# Mutating an antibody against ubiquitin-related modifier 1 homolog

The target is ubiquitin-related modifier 1 homolog from Caenorhabditis elegans: MSTIPVTIDFSGGAEFLVKAKAQKVQIPADSTLRDVLKFVRDNLVTDVHRINMLLNDDASEVAHGVITLINDTDTGLLLEYDTVIEAGDTITFVSTLHGG

The starting antibody Fv, numbered sequentially along each chain: VH: EVQLVESGGGLVQPGGSLRLSCAASGFTFSDSYMNWVRQAPGKGLEWVGEILEKDNGYTTHYAESVKGRFTISRDDSKNSLYLQMNSLKTEDTAVYYCARFDYPYYYSEDESDRLSPWGQGTTVTVSS VL: DIVMTQTPLSLSVTPGQPASISCKSSQSLGKFPPITGLNWVLQKPGQSPQRLIYEASKRDSGVPDRFSGSGSGTDFTLKISRVEAEDVGVYYCMQTFDNTTFGQGTKLEIK

Co-folded model of the target and the binder:
């Protein structure tokens, strides 16, 4: 399986759900943002009892009050969850409900 | 050569304090998460805690058995890791190891980042 | 805390015979291979621990190919295809996914 290097960042309170607020990881090549959500659910969230503060039940979308950035660009300005991730991208999950 | 060397172990009385040091060489210490692990006589390995690197704010995590009594710190300019142990108890008696673990999904172009060295250990004895 | 449970806790093996050690975690250590947070560590008598296997299945440099690791999610296995006298010691599974925790250890002896 081919993989690409990316950085996944967490802020605004999302960082409390994971081991480290900034993580350099390998993900499958050709992953979309939606695939990154599932990767985060399955591999990075350590507090499994509070996962719904970050993601909906099936990790198809972020929870209310969470936004996603790719290289500091709001993904609403891209293809949203269908945006294809490239090697070297920084994907940021920002919780806006709890401040950080 | 990759090396971790612990020092500072010794005999202390219950309620006392002790500071352990770990000197690192042969890898990029400043990019590394660093750990303390202990082993009581005749027992298995027990994680004590970790300290993350600068980009993660030097965040620390501790085993419940040592929270509030032990403090991990580091000095990247000296490639050194420290464990301050306060309010020591007889159950803290152990060999203390410093170690670097390879953390999940970490990527680095520096080939030394995949190494997982352990030190030789330093013995702490807490007894009256 | 993620609890790591090893079975068996002790093994006595005739040289040349296989050995297998099971490790189960109390929660998933990840579903996407490689499972980077699951390691196997050997402590030989009188020595410091040393890593044998990382990412559930990758051998460290210098580890003989008679050692193999497998598994994902919550179930992991270390196998030694042919046990040798130098393999004696205590084997620990170790997760680094959420804080670090060790299994209880499996003592391997030659009979």
């Amino acid at each position: 399986m081919s993989t690409i290097p990316v950085t996944i960042d967490f802020s605004g309170g999302a960082e409390f759900l994971v081991k480290a607020k900034a993580q350099k990881v390998q993900i499958p090549a050709d992953s979309t943002l939606r695939d990154v959500l599932k990767f985060v659910r399955d591999n990075l969230v350590t507090d499994v009892h509070r996962i719904n503060m970050l993601l909906n039940d099936d990790a198809s979308e972020v929870a209310h009050g969470v936004i996603t950035l790719i290289n500091d660009t709001d993904t609403g300005l891209l293809l949203e969850y269908d945006t294809v991730i490239e090697a070297g991208d920084t994907i940021t999950f920002v919780s806006t409900l709890h401040g950080g | 050569e990759v090396q971790l060397v612990e020092s500072g172990g010794g005999l202390v009385q219950p309620g006392g304090s002790l500071r352990l040091s770990c000197a690192a060489s042969g890898f990029t210490f400043s990019d590394s998460y660093m750990n303390w692990v202990r082993q009581a006589p005749g027992k298995g390995l027990e994680w004590v805690g970790e300290i993350l690197e600068k980009d993660n704010g030097y965040t620390t995590h501790y085993a419940e058995s040592v929270k509030g009594r032990f403090t991990i710190s580091r000095d990247d300019s000296k490639n050194s890791l420290y464990l301050q142990m306060n309010s020591l108890k007889t159950e803290d008696t152990a060999v203390y190891y410093c170690a670097r673990f390879d953390y999940p999904y970490y990527y680095s172009e520096d080939e030394s980042d995949r190494l997982s060295p352990w030190g030789q250990g330093t013995t702490v004895t807490v007894s009256s | 805390d993620i609890v790591m449970t090893q079975t068996p806790l002790s093994l006595s093996v005739t040289p040349g015979q296989p050995a297998s050690i099971s490790c189960k975690s109390s929660q998933s250590l990840g579903k996407f291979p490689p499972i980077t947070g699951l390691n196997w560590v050997l402590q030989k008598p009188g020595q410091s621990p040393q890593r044998l296997i990382y990412e559930a299945s990758k051998r460290d440099s210098g580890v003989p190919d008679r050692f193999s690791g497998s598994g994902s999610g919550t179930d992991f296995t270390l196998k030694i295809s042919r046990v040798e006298a130098e393999d004696v010691g205590v084997y620990y599974c170790m997760q680094t996914f959420d804080n670090t925790t060790f299994g209880q250890g499996t003592k391997l002896e030659i009979k």

All structures and binding effects here are predicted by computer rather than measured in a laboratory.

## Tyrosine in place of light-chain Ile35

The candidate with tyrosine in place of light-chain Ile35 is predicted to perform on par with the starting design. Isoleucine has no stable contact with the target, whereas tyrosine reaches the target's Val25 and Phe39 and hydrogen-bonds to its Gln26 backbone. The added contacts bring no clear benefit, so the starting design remains the parent sequence, the one on which new candidates are built.

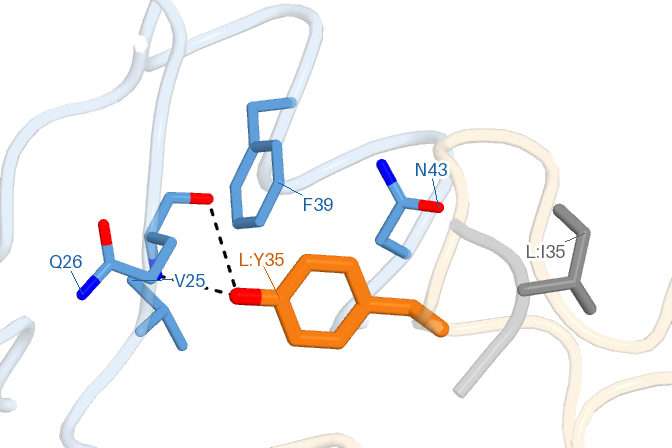
Tyrosine (orange) in place of light-chain Ile35 (gray), with target Val25, Gln26, Phe39 and Asn43 in blue. These views use one predicted model apiece and draw its polar contacts as dashes; the text counts only contacts that most of the models share.

## Mutations at heavy-chain Tyr103 and Tyr106 and light-chain Phe32

This candidate has phenylalanine in place of heavy-chain Tyr103, aspartate in place of heavy-chain Tyr106 and tyrosine in place of light-chain Phe32. Their computed effect on binding is neutral.

The heavy-chain positions let go of target Lys19 and Lys24. The light-chain position trades target Met1, Pro28, Phe39 and a hydrogen bond to Asn43 for contact with Asp42. Heavy-chain Tyr105 spreads onto target Pro5, Lys24 and Gln26, which may compensate. None of the mutations is kept.

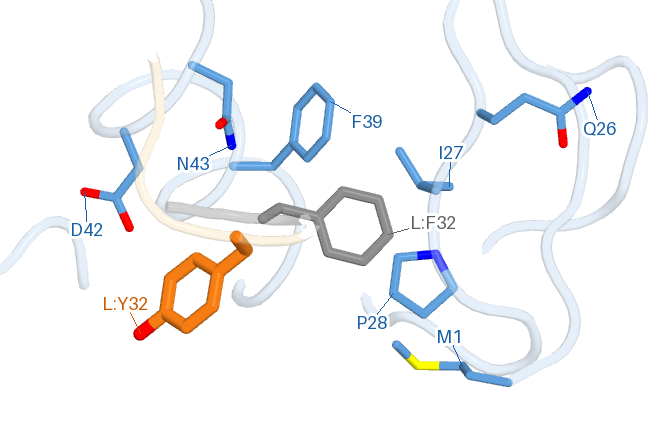
Tyrosine in place of light-chain Phe32, with target residues including Met1, Pro28, Phe39, Asp42 and Asn43.

## Alanine in place of light-chain Asp98

With alanine in place of light-chain Asp98, the antibody is predicted to bind more tightly. The residue still rests against target Thr46, and its backbone now hydrogen-bonds to target Lys19. Light-chain Gln27 also reaches target Val48. A methyl group sheds water more cheaply than a carboxylate, which may help this loop settle against the target. The mutation joins the parent sequence.

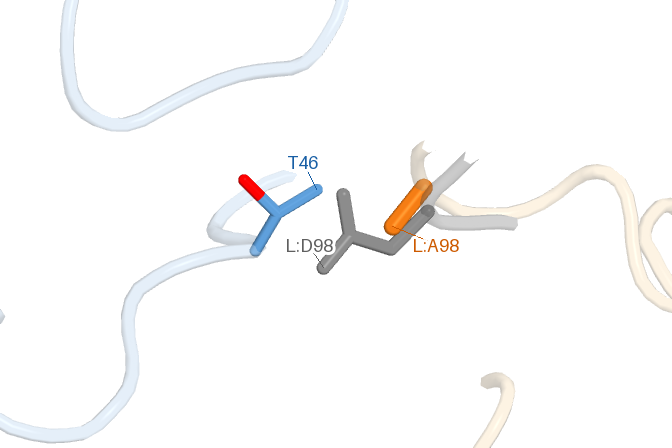
Alanine in place of light-chain Asp98, with target Thr46.

## Tyrosine in place of heavy-chain Asn56

Tyrosine in place of heavy-chain Asn56 is strongly unfavorable for predicted binding. The asparagine hydrogen-bonds to the target backbone at Lys21 and Ala22. Tyrosine lies against target Ala20 and Ala22 without those bonds, and heavy-chain Leu52 loses touch with target Ala20. A bulky ring seems a poor substitute for a small amide facing exposed backbone, and asparagine stays.

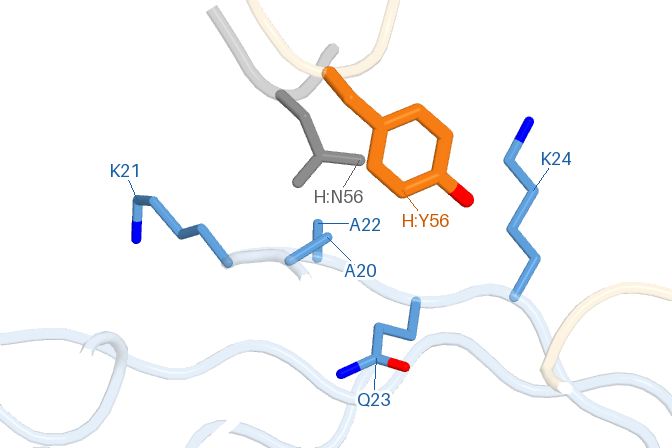
Tyrosine in place of heavy-chain Asn56, with target Ala20 through Lys24.

## Aspartate in place of heavy-chain Tyr106

In the predictions, the candidate with only aspartate in place of heavy-chain Tyr106 probably performs worse than the parent sequence. Tyrosine merely grazes target Lys24, while aspartate forms a salt bridge and a backbone hydrogen bond with it. Losses elsewhere may offset this attractive pairing: heavy-chain Tyr33, Asn56 and Tyr105 stop packing against target Lys19, Ala22 and Val25, respectively. The mutation is dropped.

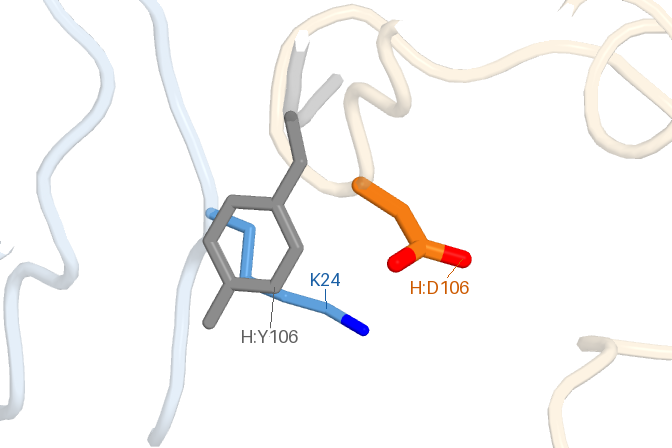
Aspartate in place of heavy-chain Tyr106, with target Lys24 and the old binder overlaid on the new pose.

## Threonine in place of heavy-chain Tyr106

The effect of threonine in place of heavy-chain Tyr106 is a reduction in computed binding. Both residues only brush target Lys24, so direct contacts do not explain the result. As with aspartate alone, neighboring heavy-chain Tyr105 leaves target Val25, hinting that position 106 influences how the loop sits. Tyrosine stays.

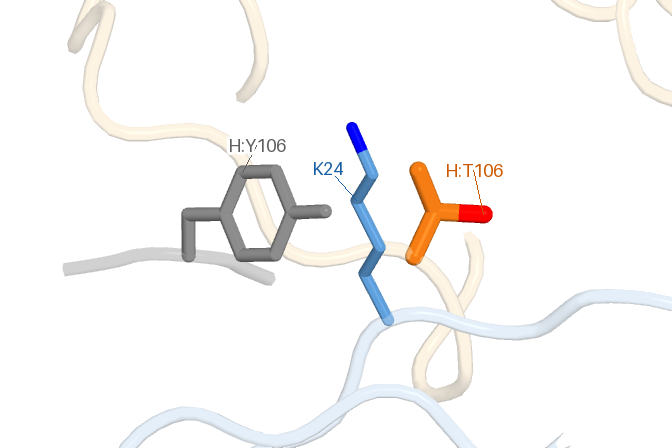
Threonine in place of heavy-chain Tyr106, with target Lys24 and the old binder overlaid on the new pose.

## Mutations at heavy-chain Tyr106 and light-chain Lys31 and Ala98

With phenylalanine in place of heavy-chain Tyr106, tyrosine in place of light-chain Lys31 and leucine in place of light-chain Ala98, the antibody is expected to bind far less tightly.

Phenylalanine finds target Pro5 and Val6, but light-chain positions 31 and 98 lose their backbone hydrogen bonds to target Asn43 and Lys19, respectively. Those bonds may matter more than the added nonpolar contact, although no single mutation can be blamed. The parent sequence is unchanged.

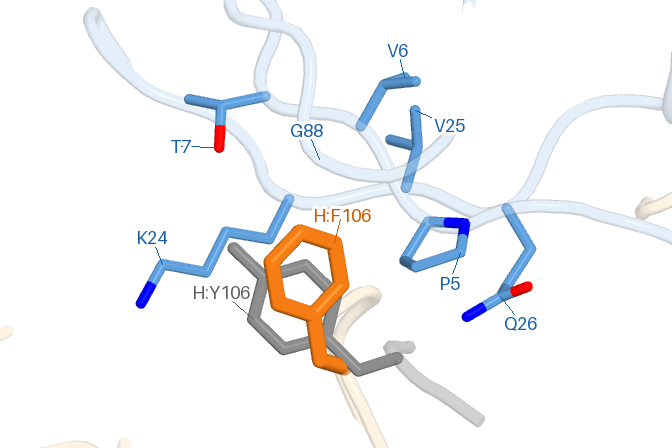
Phenylalanine in place of heavy-chain Tyr106, with target residues including Pro5, Val6 and Lys24.

## Phenylalanine in place of heavy-chain Asn56

Phenylalanine in place of heavy-chain Asn56 is very unfavorable for modelled binding and is set aside. Like tyrosine, it covers target Ala20 and Ala22 but gives up the hydrogen bonds to the target backbone. Since rings with and without a hydroxyl both fare badly, the likely problem is their bulk or the missing amide.

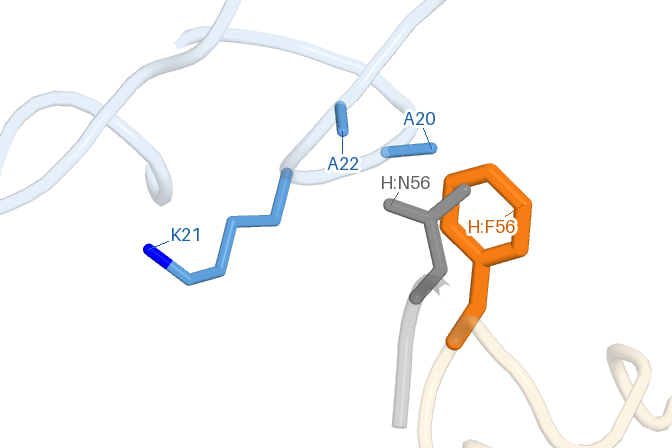
Phenylalanine in place of heavy-chain Asn56, with target Ala20, Lys21 and Ala22.

## Histidine in place of light-chain Lys31

The candidate with histidine in place of light-chain Lys31 is predicted to perform about as well as the parent sequence. Histidine preserves the contact with target Asp42 and the backbone hydrogen bond to target Asn43, and adds a backbone bond with that aspartate. Such bonds need no particular side chain, which may explain the tolerance. Lysine is retained.

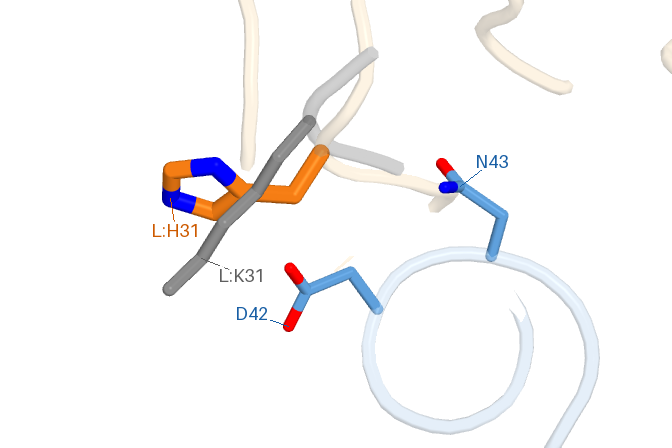
Histidine in place of light-chain Lys31, with target Asp42 and Asn43.

## Glutamate in place of light-chain Lys31

The predicted effect of glutamate in place of light-chain Lys31 is neutral. Reversing the charge removes the contact with target Asp42, yet the backbone hydrogen bond to target Asn43 survives. This suggests that backbone placement counts for more than charge here. The parent sequence stands.

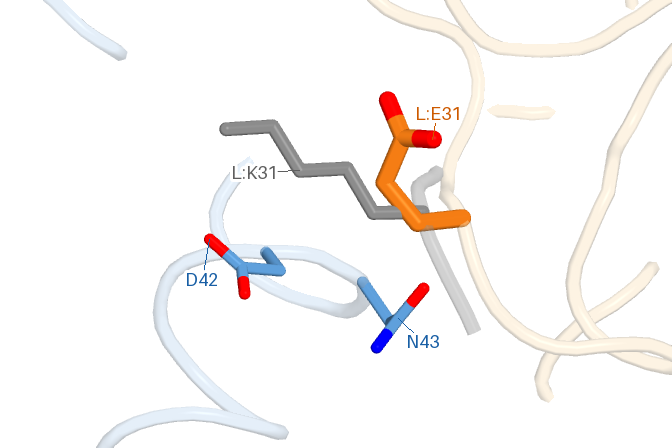
Glutamate in place of light-chain Lys31, with target Asp42 and Asn43.

## Glutamate in place of heavy-chain Asp55

With glutamate in place of heavy-chain Asp55, the modelled antibody probably binds less tightly. Either acid forms a salt bridge with target Lys24, and glutamate also touches target Ala22. The contacts show no reason for a decline, though a longer, more flexible side chain may cost more to hold still. Aspartate stays.

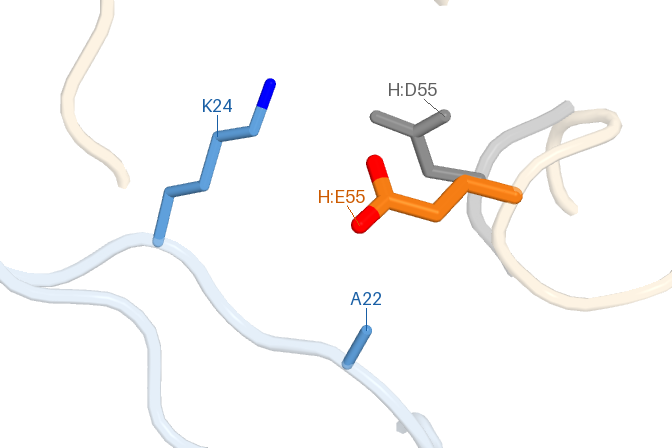
Glutamate in place of heavy-chain Asp55, with target Ala22 and Lys24.

## Mutations at heavy-chain Tyr105 and light-chain Phe32 and Ile35

This candidate has glycine in place of heavy-chain Tyr105, aspartate in place of light-chain Phe32 and tyrosine in place of light-chain Ile35. It is predicted to perform far better than the parent sequence.

Glycine largely vacates target Val25. Light-chain Tyr35, unlike the isoleucine, settles against target Val25, Phe39 and Asn43 and hydrogen-bonds to the target's Gln26 backbone. Light-chain position 32 leaves target Phe39, keeps its backbone bond to target Asn43 and adds a side-chain hydrogen bond to that residue.

Light-chain Tyr35 alone is neutral in the starting design, so context appears to matter. Perhaps removing the other rings frees the target's Val25 and Phe39 patch for it, but the individual contributions cannot be separated. All three mutations enter the parent sequence.

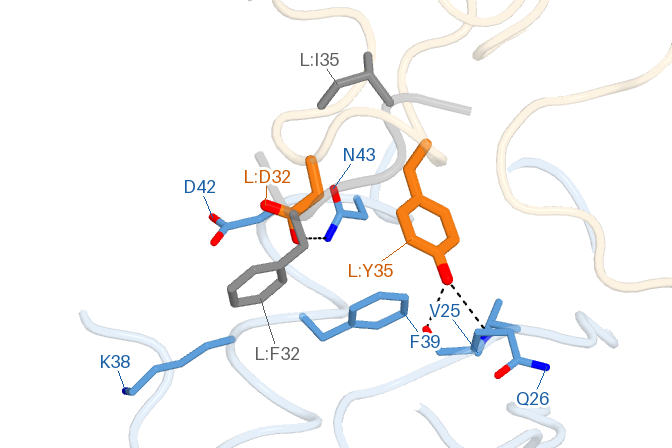
Aspartate in place of light-chain Phe32 and tyrosine in place of light-chain Ile35, with target residues including Val25, Gln26, Phe39 and Asn43.

## Phenylalanine in place of heavy-chain Tyr103

Judged against the new parent sequence, the computed effect of phenylalanine in place of heavy-chain Tyr103 is neutral. Tyrosine only skims target Lys24, while phenylalanine leans on target Lys19. The hydroxyl appears dispensable, but removing it offers no gain and the mutation is not kept.

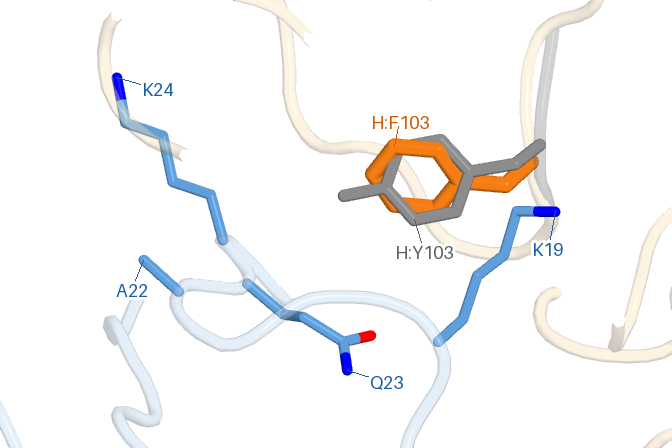
Phenylalanine in place of heavy-chain Tyr103, with target Lys19, Ala22, Gln23 and Lys24.

## Tryptophan in place of heavy-chain Asn56

With tryptophan in place of heavy-chain Asn56, the antibody is predicted to bind much less tightly. The indole spans target Ala20, Lys21 and Ala22, but the hydrogen bonds to their backbone disappear, as does the salt bridge between heavy-chain Glu50 and target Lys19. Again, aromatic surface seems unable to replace well-placed polar bonds. Asparagine remains.

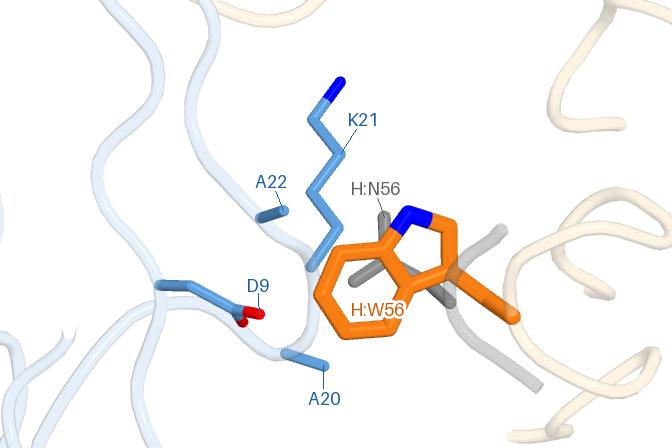
Tryptophan in place of heavy-chain Asn56, with target Asp9, Ala20, Lys21 and Ala22.

## Mutations at heavy-chain Leu52 and light-chain Gln27 and Asp32

Phenylalanine in place of heavy-chain Leu52, threonine in place of light-chain Gln27 and leucine in place of light-chain Asp32 are together highly unfavorable for computed binding.

Phenylalanine touches target Lys19 as well as Ala20. The shorter threonine loses glutamine's hydrogen bond to the target's Thr46 backbone and scarcely reaches its Val48. Leucine gains target Phe39 but cannot make aspartate's side-chain bond to target Asn43. Trading hydrogen bonds for packing may be the cause, though no mutation is tested alone. All three are discarded.

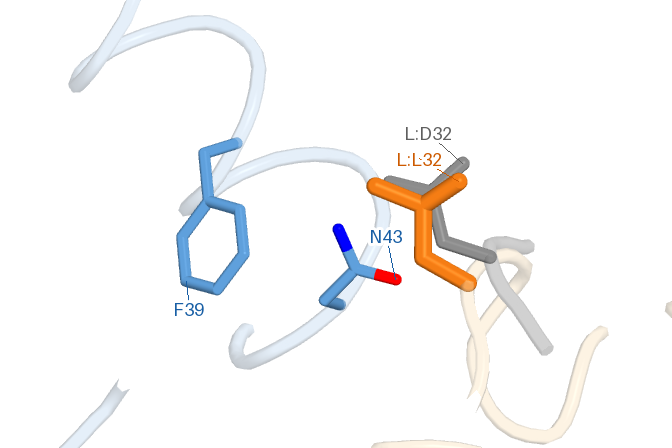
Leucine in place of light-chain Asp32, with target Phe39 and Asn43.

## Methionine in place of heavy-chain Tyr33

The candidate with methionine in place of heavy-chain Tyr33 is expected to perform on par with the parent sequence. Both side chains lie against target Lys19, whose hydrocarbon stem can suit either. Light-chain Lys31 loses its salt bridge to target Asp42 amid other shifts, with no evident net cost. Tyrosine is retained.

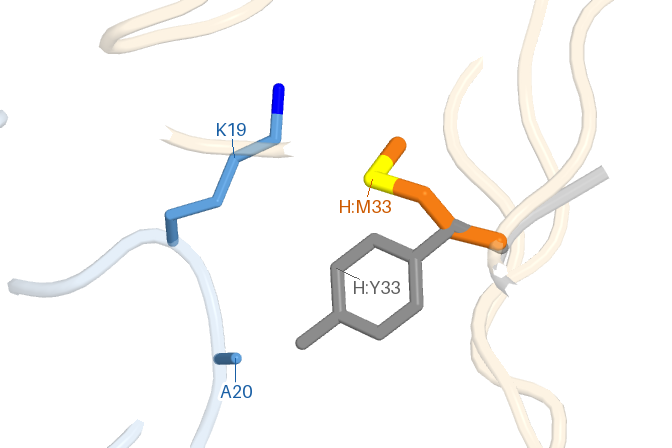
Methionine in place of heavy-chain Tyr33, with target Lys19 and Ala20.

## Phenylalanine in place of heavy-chain Tyr33

The modelled effect of phenylalanine in place of heavy-chain Tyr33 is neutral. The ring still meets target Lys19, and other contacts hold. Taken with methionine, this suggests the position supplies nonpolar surface and needs no hydroxyl. The parent sequence is unchanged.

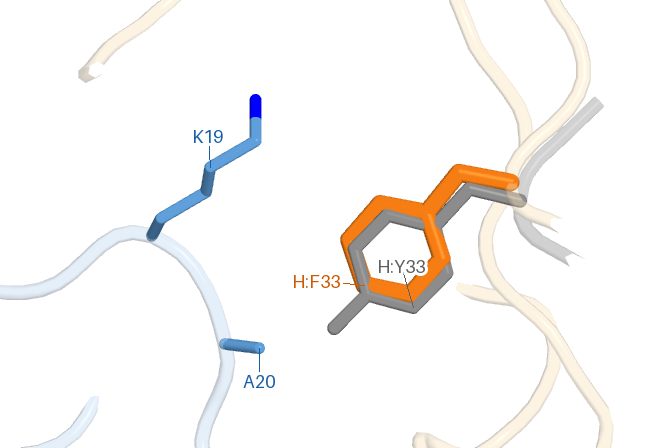
Phenylalanine in place of heavy-chain Tyr33, with target Lys19 and Ala20.

## Threonine in place of heavy-chain Tyr107

With threonine in place of heavy-chain Tyr107, the antibody is predicted to bind about as tightly. Tyrosine rests on target Gln26, which threonine hardly reaches, so that contact seems to contribute little. The mutation is not carried forward.

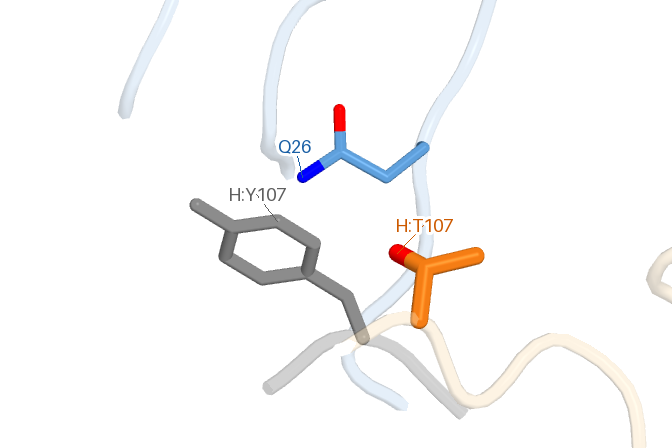
Threonine in place of heavy-chain Tyr107, with target Gln26 and the old binder overlaid on the new pose.

## Glutamine in place of heavy-chain Leu52

Glutamine in place of heavy-chain Leu52 is slightly favorable for predicted binding. Leucine's contact with target Ala20 gives way to a hydrogen bond with the target's Lys19 backbone, and heavy-chain Tyr103 now presses against that lysine. An amide plausibly suits the exposed backbone of this target loop. The mutation is kept.

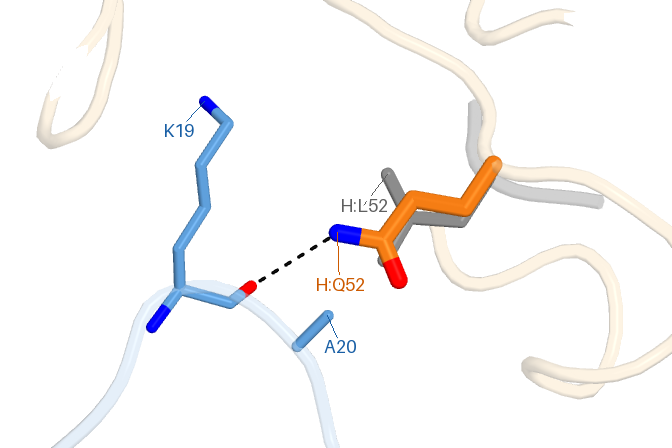
Glutamine in place of heavy-chain Leu52, with target Lys19 and Ala20.

## The resulting design

The best design overall carries heavy-chain Gln52 and Gly105 with light-chain Asp32, Tyr35 and Ala98. It is predicted to bind far better than the starting design, and its interface is modelled with confidence.

Its sequence is: VH: EVQLVESGGGLVQPGGSLRLSCAASGFTFSDSYMNWVRQAPGKGLEWVGEIQEKDNGYTTHYAESVKGRFTISRDDSKNSLYLQMNSLKTEDTAVYYCARFDYPGYYSEDESDRLSPWGQGTTVTVSS VL: DIVMTQTPLSLSVTPGQPASISCKSSQSLGKDPPYTGLNWVLQKPGQSPQRLIYEASKRDSGVPDRFSGSGSGTDFTLKISRVEAEDVGVYYCMQTFANTTFGQGTKLEIK

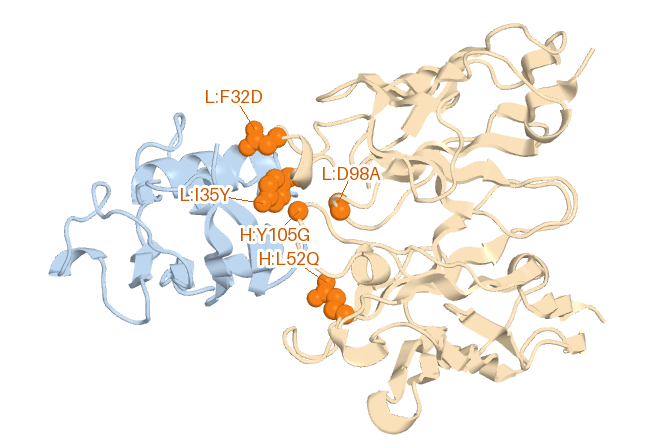
The whole final complex, with the target pale blue, the binder pale orange and side chains that differ from the start as orange spheres.

## What this target wants from a binder

Along the target's Lys19 to Ala22 stretch, the predictions favor amides that hydrogen-bond to backbone: heavy-chain Asn56 above all, and more modestly Gln52. Target Lys19 also pairs with heavy-chain Glu50 and with the light-chain backbone at Thr96 and Ala98, where alanine is preferred to aspartate. Heavy-chain positions 33 and 103 supply nonpolar surface beside it and need no hydroxyl.

Around target Val25, Phe39 and Asn43, the favored arrangement combines an aromatic light-chain Tyr35, a polar light-chain Asp32 and a minimal heavy-chain Gly105. Light-chain Gln27 and Phe97 extend the interface around target Thr46. Light-chain position 31 tolerates either charge with its backbone bond to target Asn43 intact.

The predictions argue against aromatic residues at heavy-chain position 56, against threonine and probably aspartate alone at heavy-chain position 106, and probably against lengthening heavy-chain Asp55. Above all, they favor preserving the hydrogen bonds: every large setback exchanges some of them for packing by bulky side chains.